Substitutions in an antibody Fv against a Virgisporangium PadR regulator

The target was a PadR family transcriptional regulator from Virgisporangium, possibly a single domain of it.

Target sequence: MQCVDATQLLKGVLDLAVLAALRHDDGYGYDILRRLRTAGLEDVGDASVYGTLRRLFQAGYLTTYVVPSDEGPHRKYYALNAAGRVHLDRSSKVWRGFVSTMDQLLDERGITA

Starting Fv, numbered sequentially along its heavy (H:) and light (L:) chains, which sets its residues apart from the unprefixed target ones: VH: QVQLQESGPGLVKPSQTLSLTCTVSGGSSSNSIYLWSWIRQPPGKGLEWIGVIANETYTYYSPSLKSRVSISWDTSKNQFSLKLSSVTPADTAVYYCARGSVGIFPDAFEYWGQGTMVTVSS VL: QSALTQPPSVSGTPGQSVTISCAGANNDIGYYSYVSWYQQLPGTAPKLMIYKDSNRPSGIPDRFSGSKSGNTASLTISGLQAEDEADYYCASSPRGDDVVFGTGTKLTVL

Predicted complex (target, then binder):
Amino acid sequence: MQCVDATQLLKGVLDLAVLAALRHDDGYGYDILRRLRTAGLEDVGDASVYGTLRRLFQAGYLTTYVVPSDEGPHRKYYALNAAGRVHLDRSSKVWRGFVSTMDQLLDERGITA
Amino acid sequence: QVQLQESGPGLVKPSQTLSLTCTVSGGSSSNSIYLWSWIRQPPGKGLEWIGVIANETYTYYSPSLKSRVSISWDTSKNQFSLKLSSVTPADTAVYYCARGSVGIFPDAFEYWGQGTMVTVSS
Amino acid sequence: QSALTQPPSVSGTPGQSVTISCAGANNDIGYYSYVSWYQQLPGTAPKLMIYKDSNRPSGIPDRFSGSKSGNTASLTISGLQAEDEADYYCASSPRGDDVVFGTGTKLTVL
Repeated sequence: MQCVDATQLLKGVLDLAVLAALRHDDGYGYDILRRLRTAGLEDVGDASVYGTLRRLFQAGYLTTYVVPSDEGPHRKYYALNAAGRVHLDRSSKVWRGFVSTMDQLLDERGITA
Repeated sequence: QVQLQESGPGLVKPSQTLSLTCTVSGGSSSNSIYLWSWIRQPPGKGLEWIGVIANETYTYYSPSLKSRVSISWDTSKNQFSLKLSSVTPADTAVYYCARGSVGIFPDAFEYWGQGTMVTVSS
Repeated sequence: QSALTQPPSVSGTPGQSVTISCAGANNDIGYYSYVSWYQQLPGTAPKLMIYKDSNRPSGIPDRFSGSKSGNTASLTISGLQAEDEADYYCASSPRGDDVVFGTGTKLTVL
């Protein structure tokens, strides 16, 4: 018997989760990881978040900048650009439609005819 | 193929609002994210980016112009517009509209209009 | 923000290679920003030659190449031809929601 864990479910949605974590505030990599874990994605790892940030940046949805710091090393911040905000809006709509479909399929009463 | 064409008055008096329209014609894809920009070039000088509108919704403006600039999209006419308020002779330039896409990033514009000269003079 | 710094002019002879530099202040284009390059022939709109540091759009000859090292991007034109005589501009997005052009370089083909 195989168990499905949350890691396999995250595989398809991590891009959307990272975009959503940046909706209101820019963030550096560890800060974004903390936002995701605090929101309930406790199994998400450093490498997955940094890989997702790199992929989204290379795709043209993010921008980056460096903030000098008196208290430690310079931090690389990530932000949504204009294209990233469009992509977040569109992907959120697709996600909500997918959730609605899956809730109907998982209903114990079955699919009505 | 995509074509962009600027239109608007070629002469504007100081303190008035400069208003230009970019008409978009040719193919587009509903699945693409496009970056519609205005860029200007004073005579004999370099290029200056003014701002962008992404897929009718999100705008970003040059910090030096932000207080005077507005970019908007008209879906029914497939056009986007520039309004620049309180103009002075320093705003005299050739104005270009341009399109980029998410694949080439915000600083890269693959299609440009021919440009329209706007002179700000009494 | 300040414009990206380019030399005002460069020159070369047909067949030669020339390089045009583009530099930002304080790592503006170093590790975190892509650079694009434009060619502007007299009386015409700019034409995109290079994007994302080194990619050529379809139809751009491979004798045009881009590179970036540290806080300096470079456009190299090998096999220089008379029709390459134009103004060249770099561009970048140092804050990620803006676009900043370089000061421009006039290329003369001797």

All structures and effects described here were computed, and none was confirmed by experiment.

The first step was H:S32F in CDR-H1, where the serine hydrogen-bonded through its backbone to R90. The substitution was predicted to impair binding, and the starting design remained the parent. The variant could not be placed reliably on the target, so there were no contacts to interpret. Possibly the ring was too bulky for the loop to keep its backbone against R90.

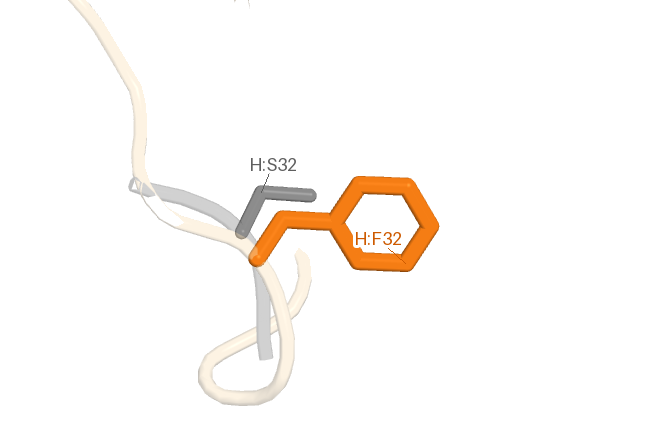
H:S32F, with no target residue near enough to draw; close-ups show the old side chain in gray, the new one in orange and target residues in blue. The close-ups each come from a single predicted structure, whose polar contacts are dashed; a bond that most other predictions lack is treated as absent in the text.

Next came L:Y34F in CDR-L1, removing the hydroxyl from a tyrosine that rested against F57. With this change the Fv was expected to bind better, and it became the parent. The phenylalanine still lay on F57, while H:Y60 gained a hydrogen bond to R85 and H:P106 replaced H:V102 against G60 and A83. The hydroxyl had made no hydrogen bond to the target, so a purely nonpolar ring probably suited this spot better.

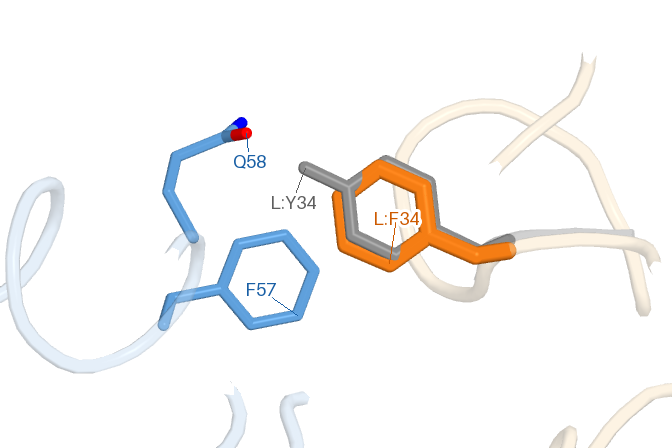
L:Y34F with target residues F57 and Q58.

H:P106D replaced the CDR-H3 proline now sitting on G60 and A83. Incorporating it reduced predicted affinity sharply, and it was dropped. No dependable binding mode emerged. Glycine and alanine offer a carboxylate no compensating charge, and losing the proline may also have loosened the loop.

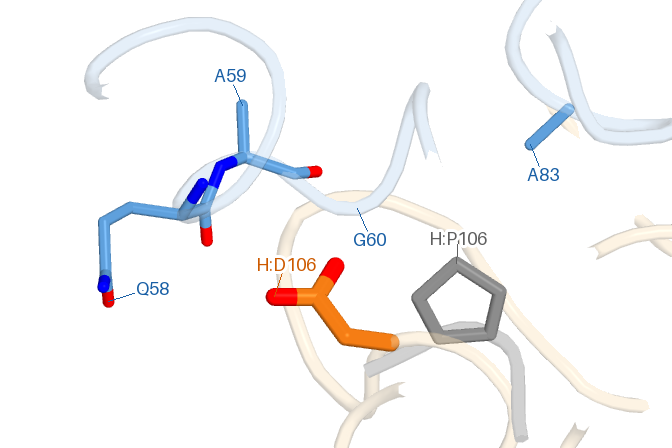
H:P106D with target residues Q58, A59, G60 and A83.

The following step combined L:F34V, at the ring on F57, with L:G96N, at a CDR-L3 glycine that grazed T63 and N81. The computed outcome was a loss of binding, so the parent stayed. The valine still touched F57, the asparagine only brushed T63, and L:R95 came onto Y65. Valine may have covered F57 less well, or the loop may have needed glycine's flexibility, but the two effects could not be separated.

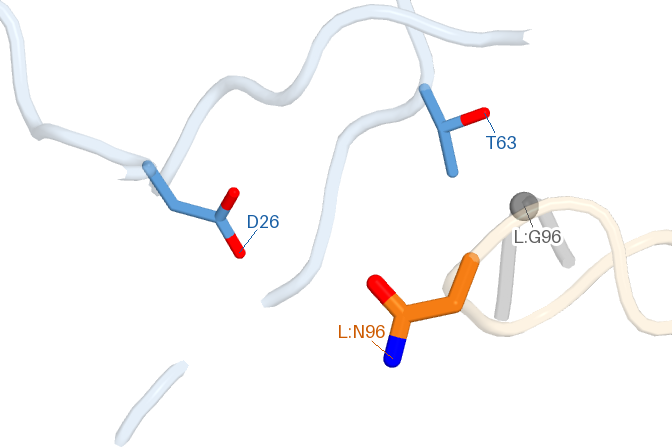
L:G96N with target residues D26 and T63.

H:I33E and H:Y58L were also tested together. The CDR-H1 isoleucine lay across A83, V86 and H87, and the CDR-H2 tyrosine lay along R85, V86 and D89, hydrogen-bonding to the last. The prediction was far weaker binding, and neither was kept. The arrangement of the complex became uncertain. Putting a charge on a largely nonpolar helix face and removing the bond to D89 were both plausible costs, in unknown proportion.

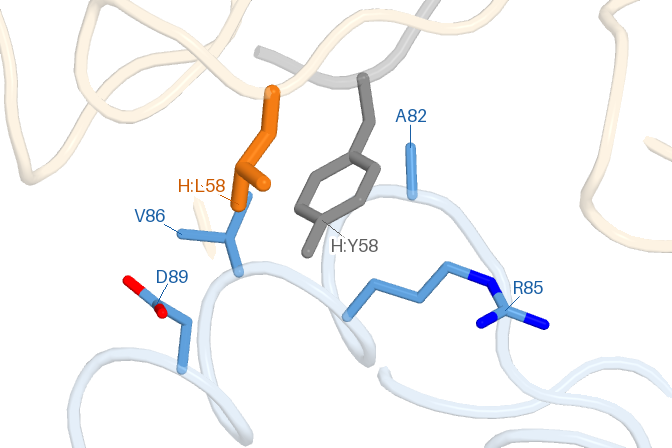
H:Y58L with target residues A82, R85, V86 and D89.

H:Y58M then changed that tyrosine alone. It impaired modelled binding and was set aside. Methionine reached the same three residues but lost the hydrogen bond to D89, and the Fv shifted on the target. H:N55 bonded to D89 instead, while H:I33 and H:P106 left A83 and H:F105 left G60. The rigid ring and its hydroxyl had probably helped fix the binder's position.

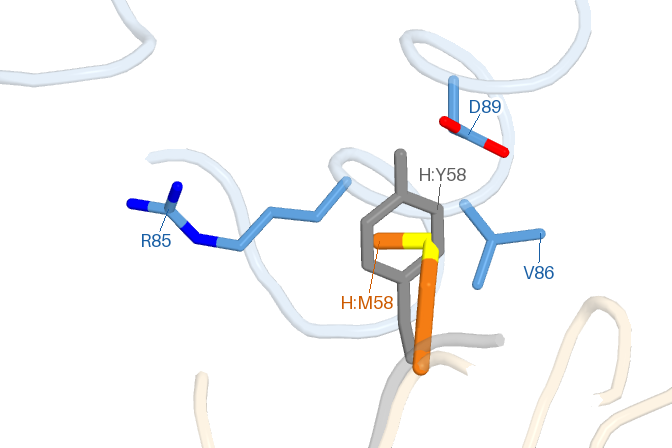
H:Y58M, with the old binder laid onto the new pose, and target residues R85, V86 and D89.

L:P94I altered a CDR-L3 proline that had only a glancing contact with T64. The variant was predicted to bind better and became the parent. The isoleucine itself made no consistent contact, but L:R95 settled on Y65, the L:G96 backbone bonded to T63, and L:F34 reached Q58, although L:K52 lost a hydrogen bond to Q58. The benefit was presumably indirect, with the loop freer to fit the target's strand once the proline was gone.

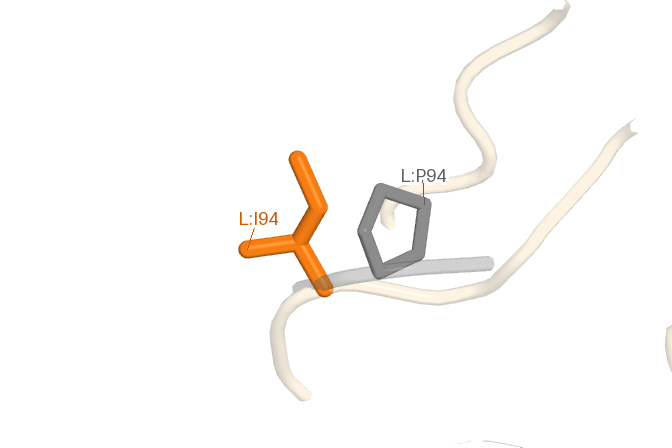
L:P94I, with no target residue near enough to draw.

The next step paired H:F105Y, at a CDR-H3 ring lying on G60, with L:S33N, at a CDR-L1 serine just within reach of T64. Incorporating both boosted predicted affinity, and the double variant became the parent. The tyrosine stayed on G60 and added a hydrogen bond to the F57 backbone. The asparagine bonded to both the backbone and side chain of T64, and the H:N31 backbone picked up R90. Each substitution supplied a polar group within reach of a partner, so either or both could have been responsible.

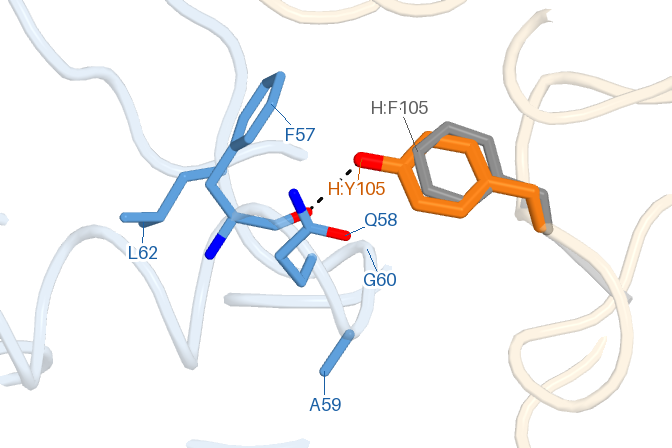
H:F105Y with target residues F57, Q58, A59, G60 and L62.

L:S93E replaced a CDR-L3 serine that lightly touched T63. The outcome was a predicted loss of binding, and it was not retained. The glutamate pressed against T63 and hydrogen-bonded to N81, and H:L35 met A82, but the bonds from H:Y105 to F57 and H:N31 to R90 disappeared. The longer side chain may have won its local contacts at the expense of the fit elsewhere.

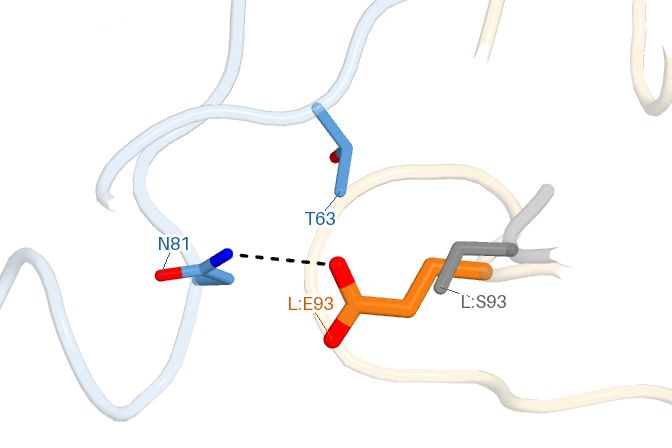
L:S93E with target residues T63 and N81.

H:Y58R returned to the tyrosine on R85, V86 and D89. Here the computed result was reduced binding, leaving the parent unchanged. Arginine kept contact with R85 and V86 and formed a salt bridge with D89, while H:N31 lost R90. Like methionine, it was probably too flexible to stand in for the ring, and its charge also sat close to that of R85.

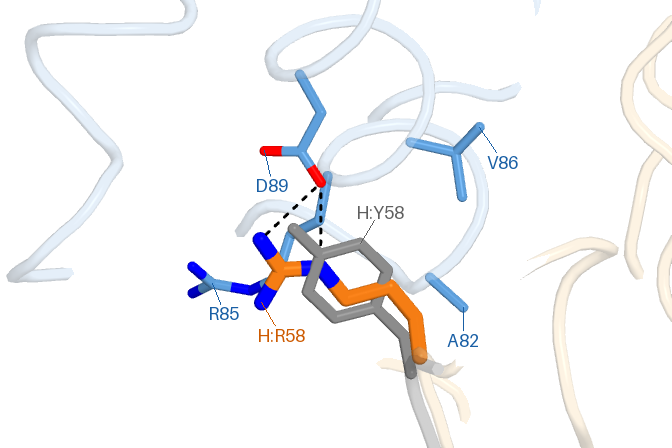
H:Y58R with target residues A82, R85, V86 and D89.

H:N55D put a charge on a CDR-H2 residue that leaned on V86. It left predicted binding about where it was, and the asparagine was kept. The aspartate stayed on V86 and formed a salt bridge with R90, H:L35 reached A82, and H:N31 again lost R90. The new ion pair may have done little more than repay that loss and the cost of shedding water.

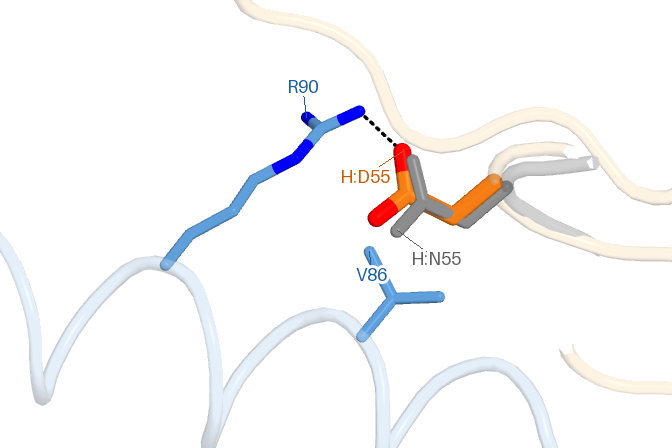
H:N55D with target residues V86 and R90.

H:S30W enlarged a CDR-H1 serine that only skimmed R90. With tryptophan there, the Fv was expected to bind worse, and the parent stood. The indole found no stable contact, while H:L35 gained A82 and H:N31 lost R90. Those same two changes had accompanied the neutral H:N55D, so the contacts did not explain the drop.

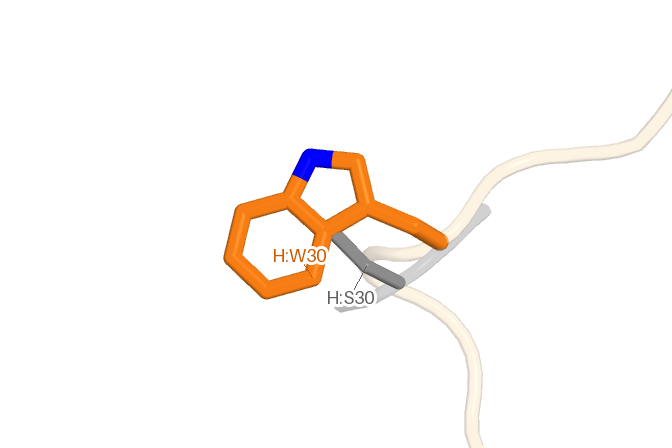
H:S30W, with no target residue near enough to draw.

L:S93L revisited the serine at the edge of T63. Incorporating leucine lowered predicted affinity, and it was discarded. It made firmer contact with T63, but H:Y105 lost both F57 and G60, and H:P106 left G60, as H:V102 moved onto G60 and A83. Glutamate and leucine had both cost H:Y105 its hydrogen bond, suggesting that bulk here disturbed CDR-H3 regardless of charge.

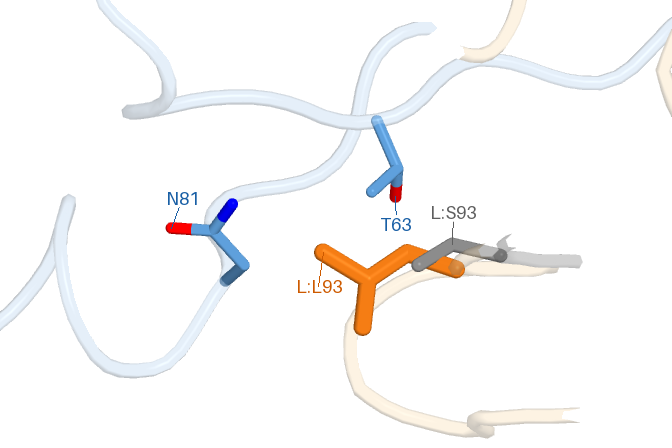
L:S93L with target residues T63 and N81.

L:N33A trimmed the asparagine that hydrogen-bonded to the backbone and side chain of T64. The modelled outcome was weaker binding, so the asparagine stayed. Alanine lost those bonds and merely grazed F57, and H:N31 lost R90. New contacts from H:L35 to A82 and from H:Y60 to L80 and N81 did not compensate. This suggested that the amide mattered in its own right, though it left the contribution of H:F105Y unresolved.

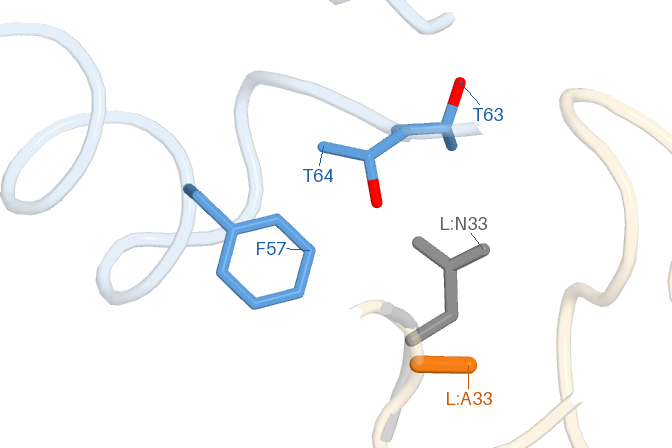
L:N33A with target residues F57, T63 and T64.

The best design carried H:F105Y, L:S33N, L:Y34F and L:P94I. It was predicted to bind far better than the start, with moderate confidence in the modelled interface.

Final sequence: VH: QVQLQESGPGLVKPSQTLSLTCTVSGGSSSNSIYLWSWIRQPPGKGLEWIGVIANETYTYYSPSLKSRVSISWDTSKNQFSLKLSSVTPADTAVYYCARGSVGIYPDAFEYWGQGTMVTVSS VL: QSALTQPPSVSGTPGQSVTISCAGANNDIGYYNFVSWYQQLPGTAPKLMIYKDSNRPSGIPDRFSGSKSGNTASLTISGLQAEDEADYYCASSIRGDDVVFGTGTKLTVL

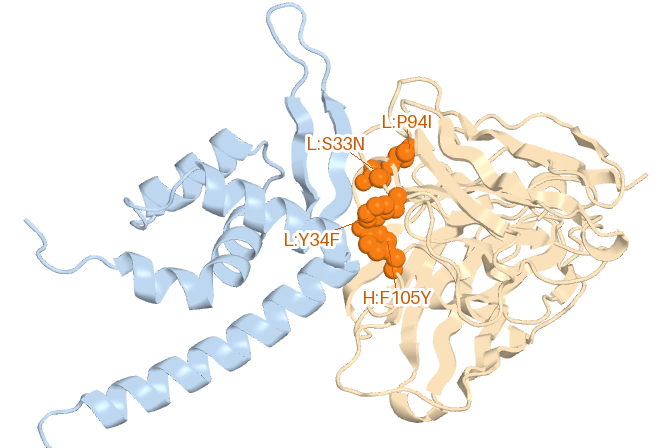
The whole final complex, with the target in pale blue, the binder in pale orange and side chains that differ from the start as orange spheres.

Along the target helix from A82 to R90, the predictions favored tyrosine at H:58, covering R85 and V86 and bonding to D89. The best design also held a nonpolar H:I33 on A83, V86 and H87, with the CDR-H1 backbone meeting R90. Around F57 and G60, they favored phenylalanine at L:34 and proline at H:106, with H:Y105 reaching the F57 backbone, though that tyrosine was never tested alone. The strand from T63 to V66 was best served by hydrogen bonds from L:N33 and the backbones of L:Y32 and L:G96, with isoleucine preferred over proline at L:94.

The predictions argued against large side chains at H:30, H:32 and L:93, an acidic residue at H:106, and flexible replacements for H:Y58. Neither salt bridge introduced against the helix improved predicted binding, and added contacts were no advantage where they came at the cost of existing ones.